# A minibinder against RimI

The target, bacterial ribosomal protein S18 acetylase RimI: MFDIFQADLSQAHQAQALVDLMDEYARHPMGQGKPLDAAIKQQLPQALQARTDSFHVLAFDGQRPVGLVNCFEGFSTFACKPLVNIHDVIITAAYRGQGLTRQLFAKVEELARERGCCKLTLEVLEGNQQAKKAYQALGFAGYQLDPEMGQALFWEKKL

The starting binder, 90 residues long: SGLTEFELEYAIIMEMEIVKFAKLAFKNNFSVEEIVRALRLAAPGIPEEDFEELERRLKEAKDKKEAQKITYDFMIKHSKEFAEGYAKFQ

Folding the sequences together gives this model.
């Protein structure tokens, strides 16, 4: 049984758990292939705590941090309500395949509803049908204004 | 839904890791050699001939967008091997 809750980054143990989970992923070759920069480890909890538009979910197995979700709020002007973008989902390797992902997403949805959010958003690669099916099973769908015009795309410009 | 909890988690976590790697690699202008080396380390179960083909396609890519798509498609195709490599990594 996992203890899953909104992180309070003013609590040193929880701030350290966030850093440790981010660092574990960073060390992986698909992450950075190396530890997080020491300056980032020191600064990240404070930077996130200073934001009014983010929240974070931790999962623990006893004293062991095993999961993390980093969420950032956006806003829907026509609804006059916030929305939540799910930015990172991290589960330690030993705990994968145990249904923690669904539990993390359920907690994020609960917290988003408590904040009055009108929707959750995330990125998914168009060509990854397996991921699209998984997200659809969790209730996500692509955004469409006119089905004949296709789905809206998320574009970026580097600054 | 028809998906087991393992299949659902596997698909979501691997998608997020694929997106993160590709963004990191292309944000930092990794060379073709750096991309292929990182992917070899992450998924050693992929046959070497598949990595050789990936390298060839990346070197022939006409622009950064094509290189990104080639990289995404490779990681999606081999997502099982990337998940297995991650599970064994320390």

The binder's first helix lay across RimI's strand at Asp88 and Val89, the Arg96–Gly99 loop and the helix carrying Ala134 and Tyr135. Its second and fourth helices met the target's His28–Met30 loop segment. All structures and binding outcomes here were computed predictions, and none was measured experimentally.

## The central strand and its surroundings

Round 1 changed phenylalanine 6 to glutamate and methionine 16 to tyrosine, both in helix 1, and the result was predicted to bind more tightly. Position 6 stayed against target Gly97. Where methionine had touched only target Val89, tyrosine lay along Ile86 to Val89 and hydrogen-bonded to the Ile86 backbone. Neither mutation could be credited alone, and both entered the working design, the best variant so far.

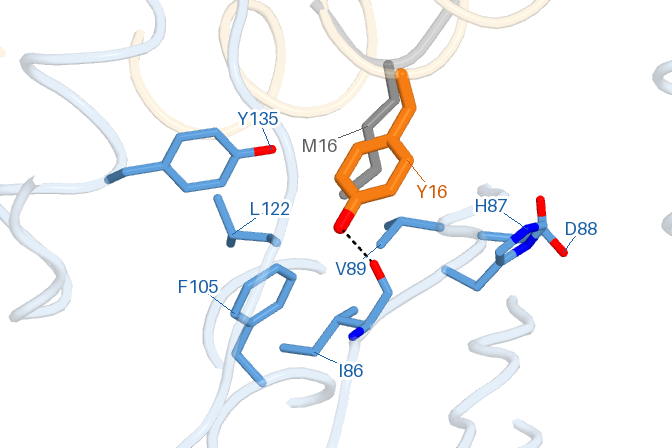
Methionine 16 (gray) to tyrosine (orange), with target residues in blue, including Ile86 to Val89. In every panel, a dashed line is a polar contact in that particular model; the text counts only contacts that most of the models share.

Round 2 combined lysine 20 to isoleucine, leucine 24 to serine and tyrosine 86 to glutamine. Predicted binding weakened, and the set was dropped. In helix 1, Ile20 could not replace lysine's salt bridge to target Asp88, and Ser24 only grazed target Gln32. In helix 4, Gln86 hydrogen-bonded to target Arg96 but gave up the ring's packing against Tyr25 and Ala93. Any of these losses may have mattered.

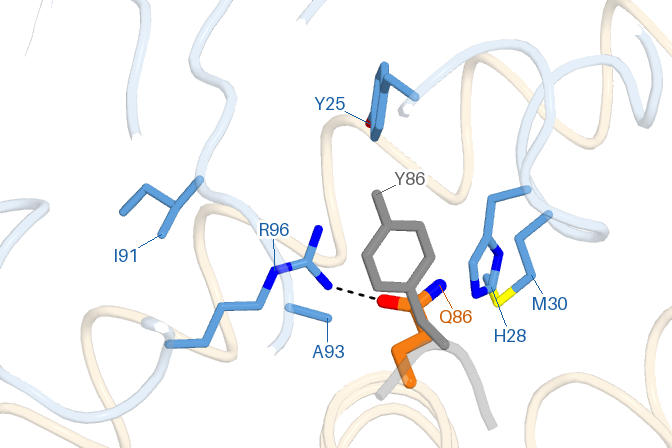
Tyrosine 86 to glutamine, near target Tyr25, His28, Ala93 and Arg96.

## Along the binder's first helix

With alanine 11 to aspartate and glutamate 17 to glycine, round 3 was predicted to bind far more weakly and was discarded. Position 11 still rested on target Gln130. Gly17 lost the salt bridge to target Arg96 and most contact with Tyr25. Glycine also tends to destabilize helices, a possible further cost.

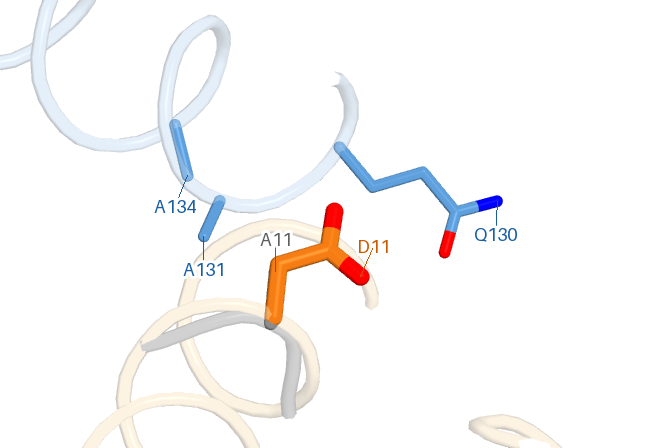
Alanine 11 to aspartate, beside target Gln130, Ala131 and Ala134.

Round 4 changed isoleucine 13 to tyrosine and phenylalanine 89 to tyrosine, and much weaker predicted binding ruled the pair out. Binder Ile13 had sat against target Ile91 and Arg96, and Phe89, in the binder's terminal loop, against target His28 and Pro29. The variant could not be placed reliably, so no new contacts explained the result.

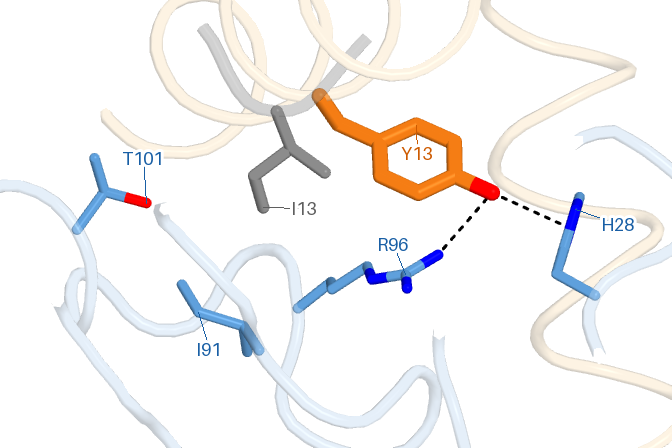
Isoleucine 13 to tyrosine, with target Ile91, Arg96 and Thr101.

Round 5 tried isoleucine 12 to methionine, isoleucine 76 to leucine and tyrosine 86 to glutamine. It too was predicted to bind far more weakly and was set aside. Binder Ile12 had occupied a largely hydrophobic patch of target Thr101, Phe105, Ala134, Tyr135 and Leu138, while Ile76 in helix 4 had touched target Asn128. The new complex was too uncertain to single out a cause.

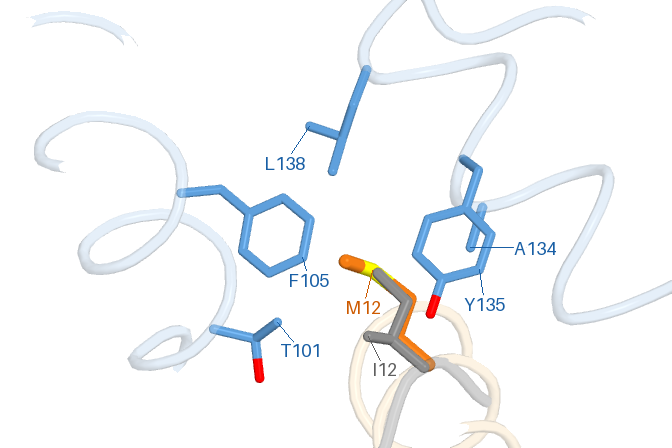
Isoleucine 12 to methionine, among target Phe105, Tyr135 and Leu138.

Methionine 14 to valine and lysine 20 to tyrosine, in round 6, weakened predicted binding and were not kept. Position 14 had little target contact in either form. Tyr20 stayed against target Tyr25 but lacked the salt bridge to Asp88. Together with round 2, this suggested that a positive charge suited position 20.

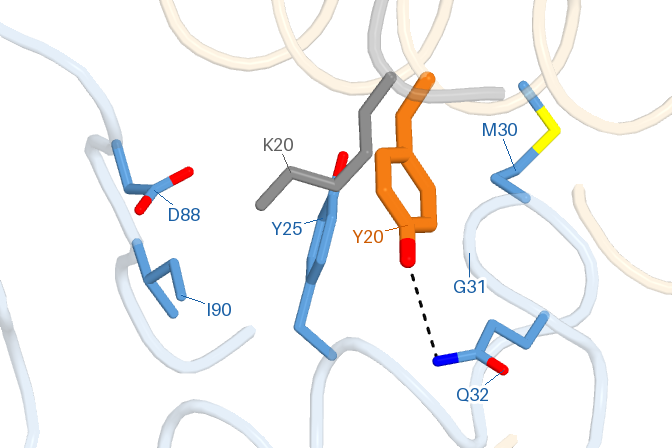
Lysine 20 to tyrosine, near target Tyr25, Met30 and Asp88.

## The flanking loops

Round 7 made one mutation, glutamate 15 to aspartate, which was predicted to bind more tightly and joined the working design. Glutamate had hydrogen-bonded to target Asn128 and the Leu125 backbone. Aspartate bonded to target Tyr135 instead, still lying against Val124 and Ala131, so the shorter acid may have fitted better. Binder Lys27 also gained a salt bridge to target Glu156.

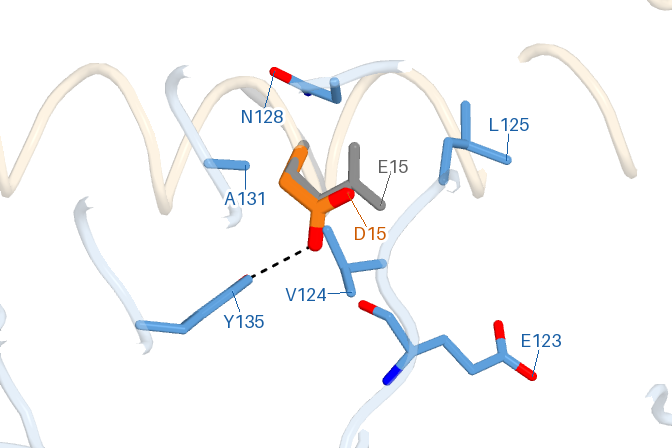
Glutamate 15 to aspartate, among target Val124, Leu125, Asn128 and Tyr135.

In round 8, alanine 38 to arginine and phenylalanine 89 to tryptophan tightened predicted binding, and both were carried forward. From helix 2, alanine had only brushed target Pro29. Arginine, long and rich in hydrogen-bond donors, reached the target backbone at Pro29, Gly31 and Gln32. Trp89 offered a larger ring to the same target partners, His28 and Pro29. Either mutation could have supplied the gain.

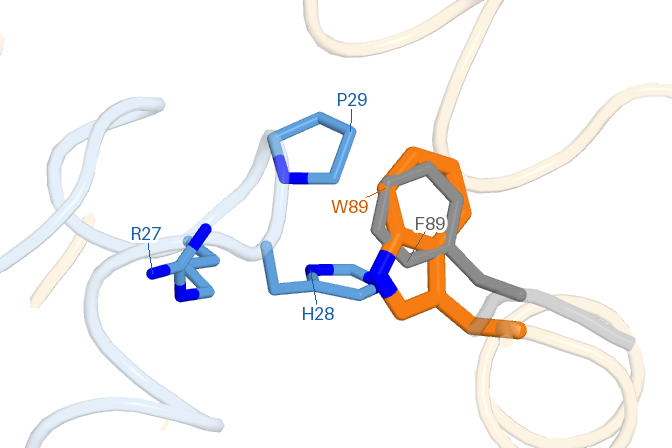
Phenylalanine 89 to tryptophan, beside target Arg27, His28 and Pro29.

## Around target Val89

Round 9, isoleucine 13 to leucine, was predicted to bind more tightly and became the working design. Leucine kept the contacts with target Ile91 and Arg96 and added Val89. Moving the side chain's branch outward probably suited this hydrophobic surface, and leucine also favors helices.

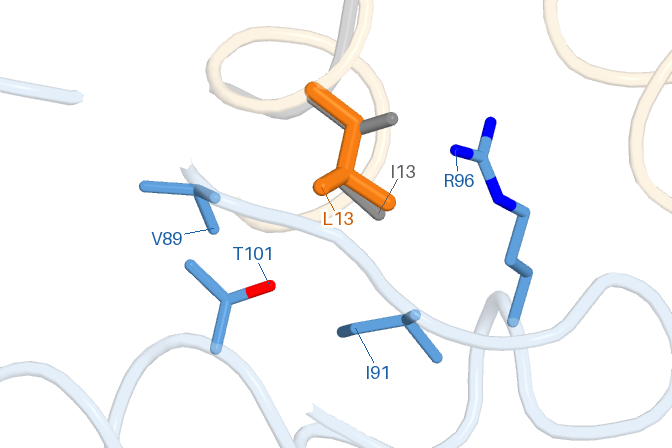
Isoleucine 13 to leucine, with target Val89, Ile91 and Arg96.

Round 10 returned tyrosine 16 to methionine and left predicted binding about the same, so tyrosine stayed. Methionine touched only target Val89, while binder Asp15 switched its hydrogen bonding from target Tyr135 to Leu125 and Asn128. Tyrosine's broader contact with the strand apparently added little in this background.

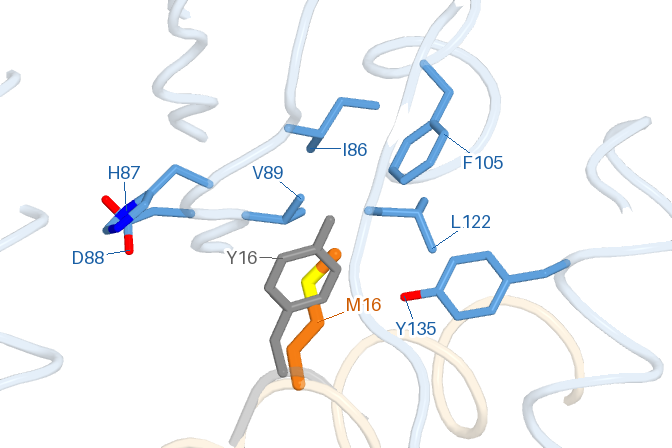
Tyrosine 16 to methionine, along target Ile86 to Val89.

## Between target Met30 and Leu125

Round 11 paired aspartate 15 to isoleucine with glutamate 17 to asparagine. The variant was predicted to bind far more weakly and was dropped. Ile15 kept aspartate's neighbors but could not hydrogen-bond to target Tyr135. Asn17 bonded to target Tyr25 but lost the Arg96 salt bridge. With both acids removed at once, their contributions could not be separated.

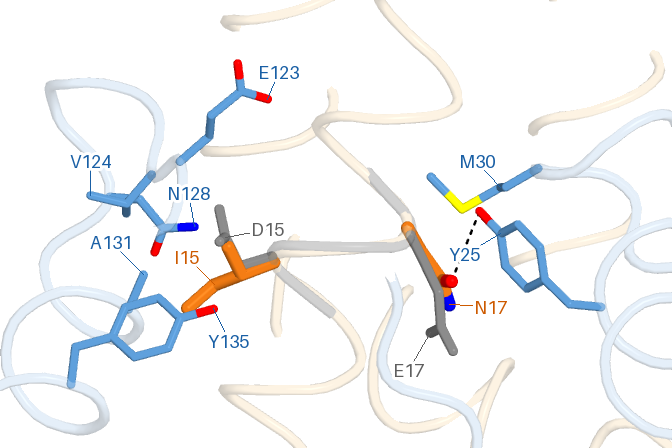
Aspartate 15 to isoleucine and glutamate 17 to asparagine, with target Tyr25, Met30, Val124 and Tyr135.

After lysine 23 to histidine and arginine 38 to threonine in round 12, predicted binding was much weaker, and neither was retained. Binder Lys23 had formed a salt bridge with target Glu123, whereas histidine found no stable partner. Thr38 still touched target Pro29 but made none of arginine's backbone hydrogen bonds. Both replacements may have lacked the reach or charge for those partners.

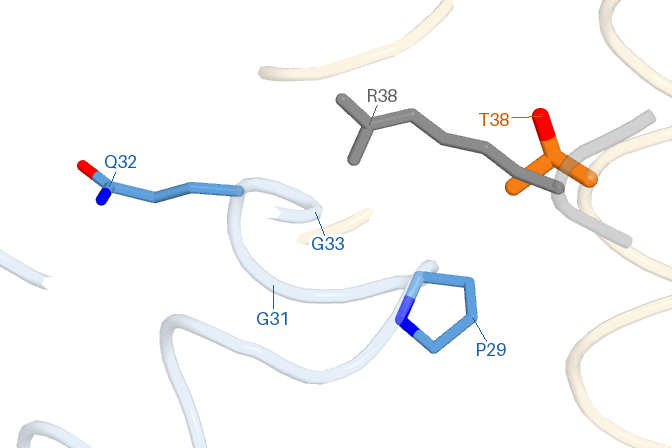
Arginine 38 to threonine, beside target Pro29, Gly31 and Gln32.

Round 13 tested glutamate 17 to methionine alone. It was predicted to bind far more weakly, leaving the working design unchanged. Methionine kept target Tyr25 and added His28 and Met30, but the Arg96 salt bridge disappeared, and binder Leu13 lost contact with target Val89 and Arg96. In this background, the new packing apparently did not cover those losses.

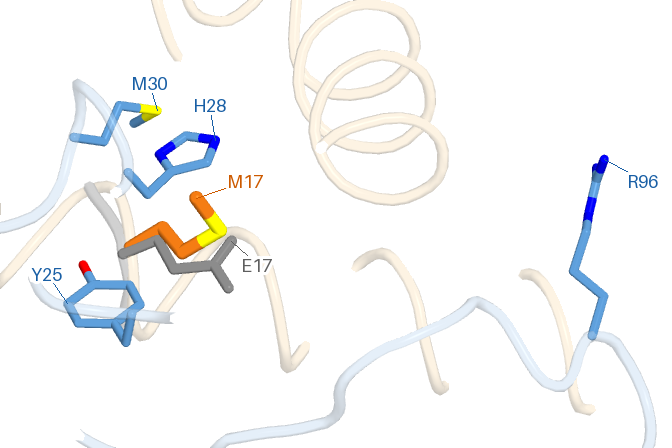
Glutamate 17 to methionine, among target Tyr25, His28, Met30 and Arg96.

For round 14, aspartate 15 to leucine and alanine 42 to threonine, the prediction was again much weaker binding, and the pair was rejected. Leu15 lost the hydrogen bond to target Tyr135 and the contact with Val124. Thr42, in helix 2, kept target Met30 and added His28. As in round 11, a hydrophobic residue at position 15 was a plausible but unisolated cause.

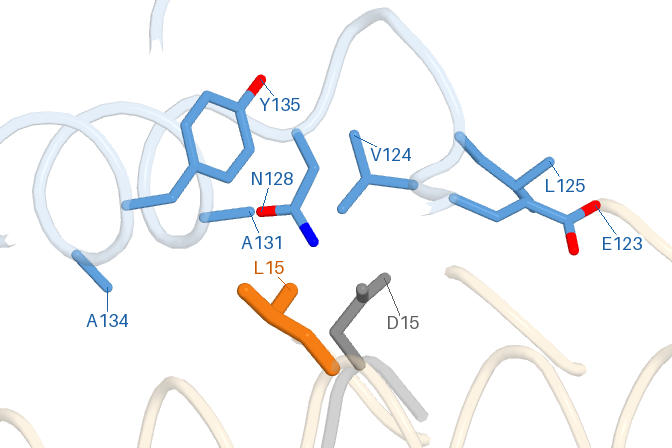
Aspartate 15 to leucine, near target Val124, Ala131 and Tyr135.

Round 15 brought together tyrosine 16 to methionine, glutamate 17 to methionine and isoleucine 18 to phenylalanine. The combination was predicted to bind more tightly, and all three were kept. Met16 touched target Val89, and Met17 again traded its salt bridge for wider packing. Where isoleucine had only skimmed the target, Phe18 lay against both Met30 and Leu125. Singly, the first mutation had been neutral and the second strongly unfavorable, so phenylalanine probably offset or complemented them, although it was never tested alone.

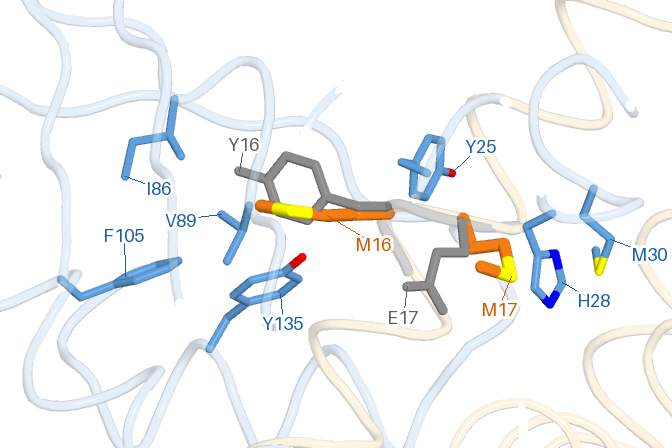
Tyrosine 16 to methionine and glutamate 17 to methionine, with target Tyr25, His28, Met30 and Val89.

## The whole interface

The round 15 design was the best overall, predicted to bind far more tightly than the start: SGLTEEELEYAILMDMMFVKFAKLAFKNNFSVEEIVRRLRLAAPGIPEEDFEELERRLKEAKDKKEAQKITYDFMIKHSKEFAEGYAKWQ

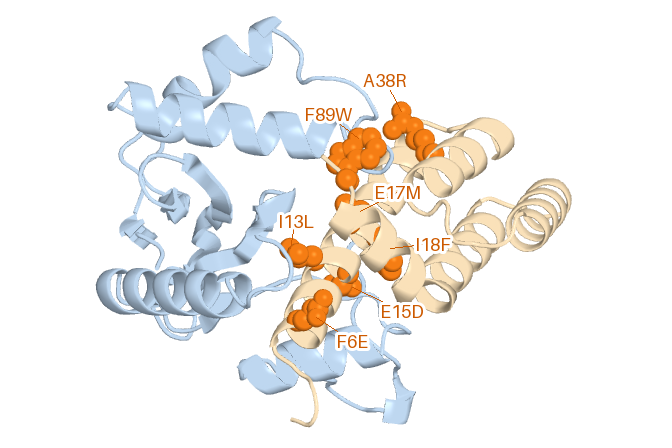
The final complex, with the target pale blue, the binder pale orange and side chains that differ from the start as orange spheres.

The predictions favored an interface carried by binder helix 1. Its hydrophobic residues were Ile12 against target Phe105 and Tyr135, Leu13 against target Val89 and Ile91, and Phe18 between target Met30 and Leu125. Among its polar residues, a short acid was preferred at 15, while lysines at 20 and 23 paired with target Asp88 and Glu123. Binder Glu9, never varied, hydrogen-bonded to the target backbone from Gly97 to Thr101. Position 16 accepted methionine or tyrosine. Around target Pro29, binder Arg38 and Trp89 were favored as a pair.

The predictions disfavored variants with a hydrophobic residue at 15, no positive charge at 20, shorter side chains at 23 and 38, tyrosine at 13 or glutamine at 86, although all these came from combined mutations. They also argued against removing the acid at 17 on its own: methionine was favored there only alongside Met16 and Phe18.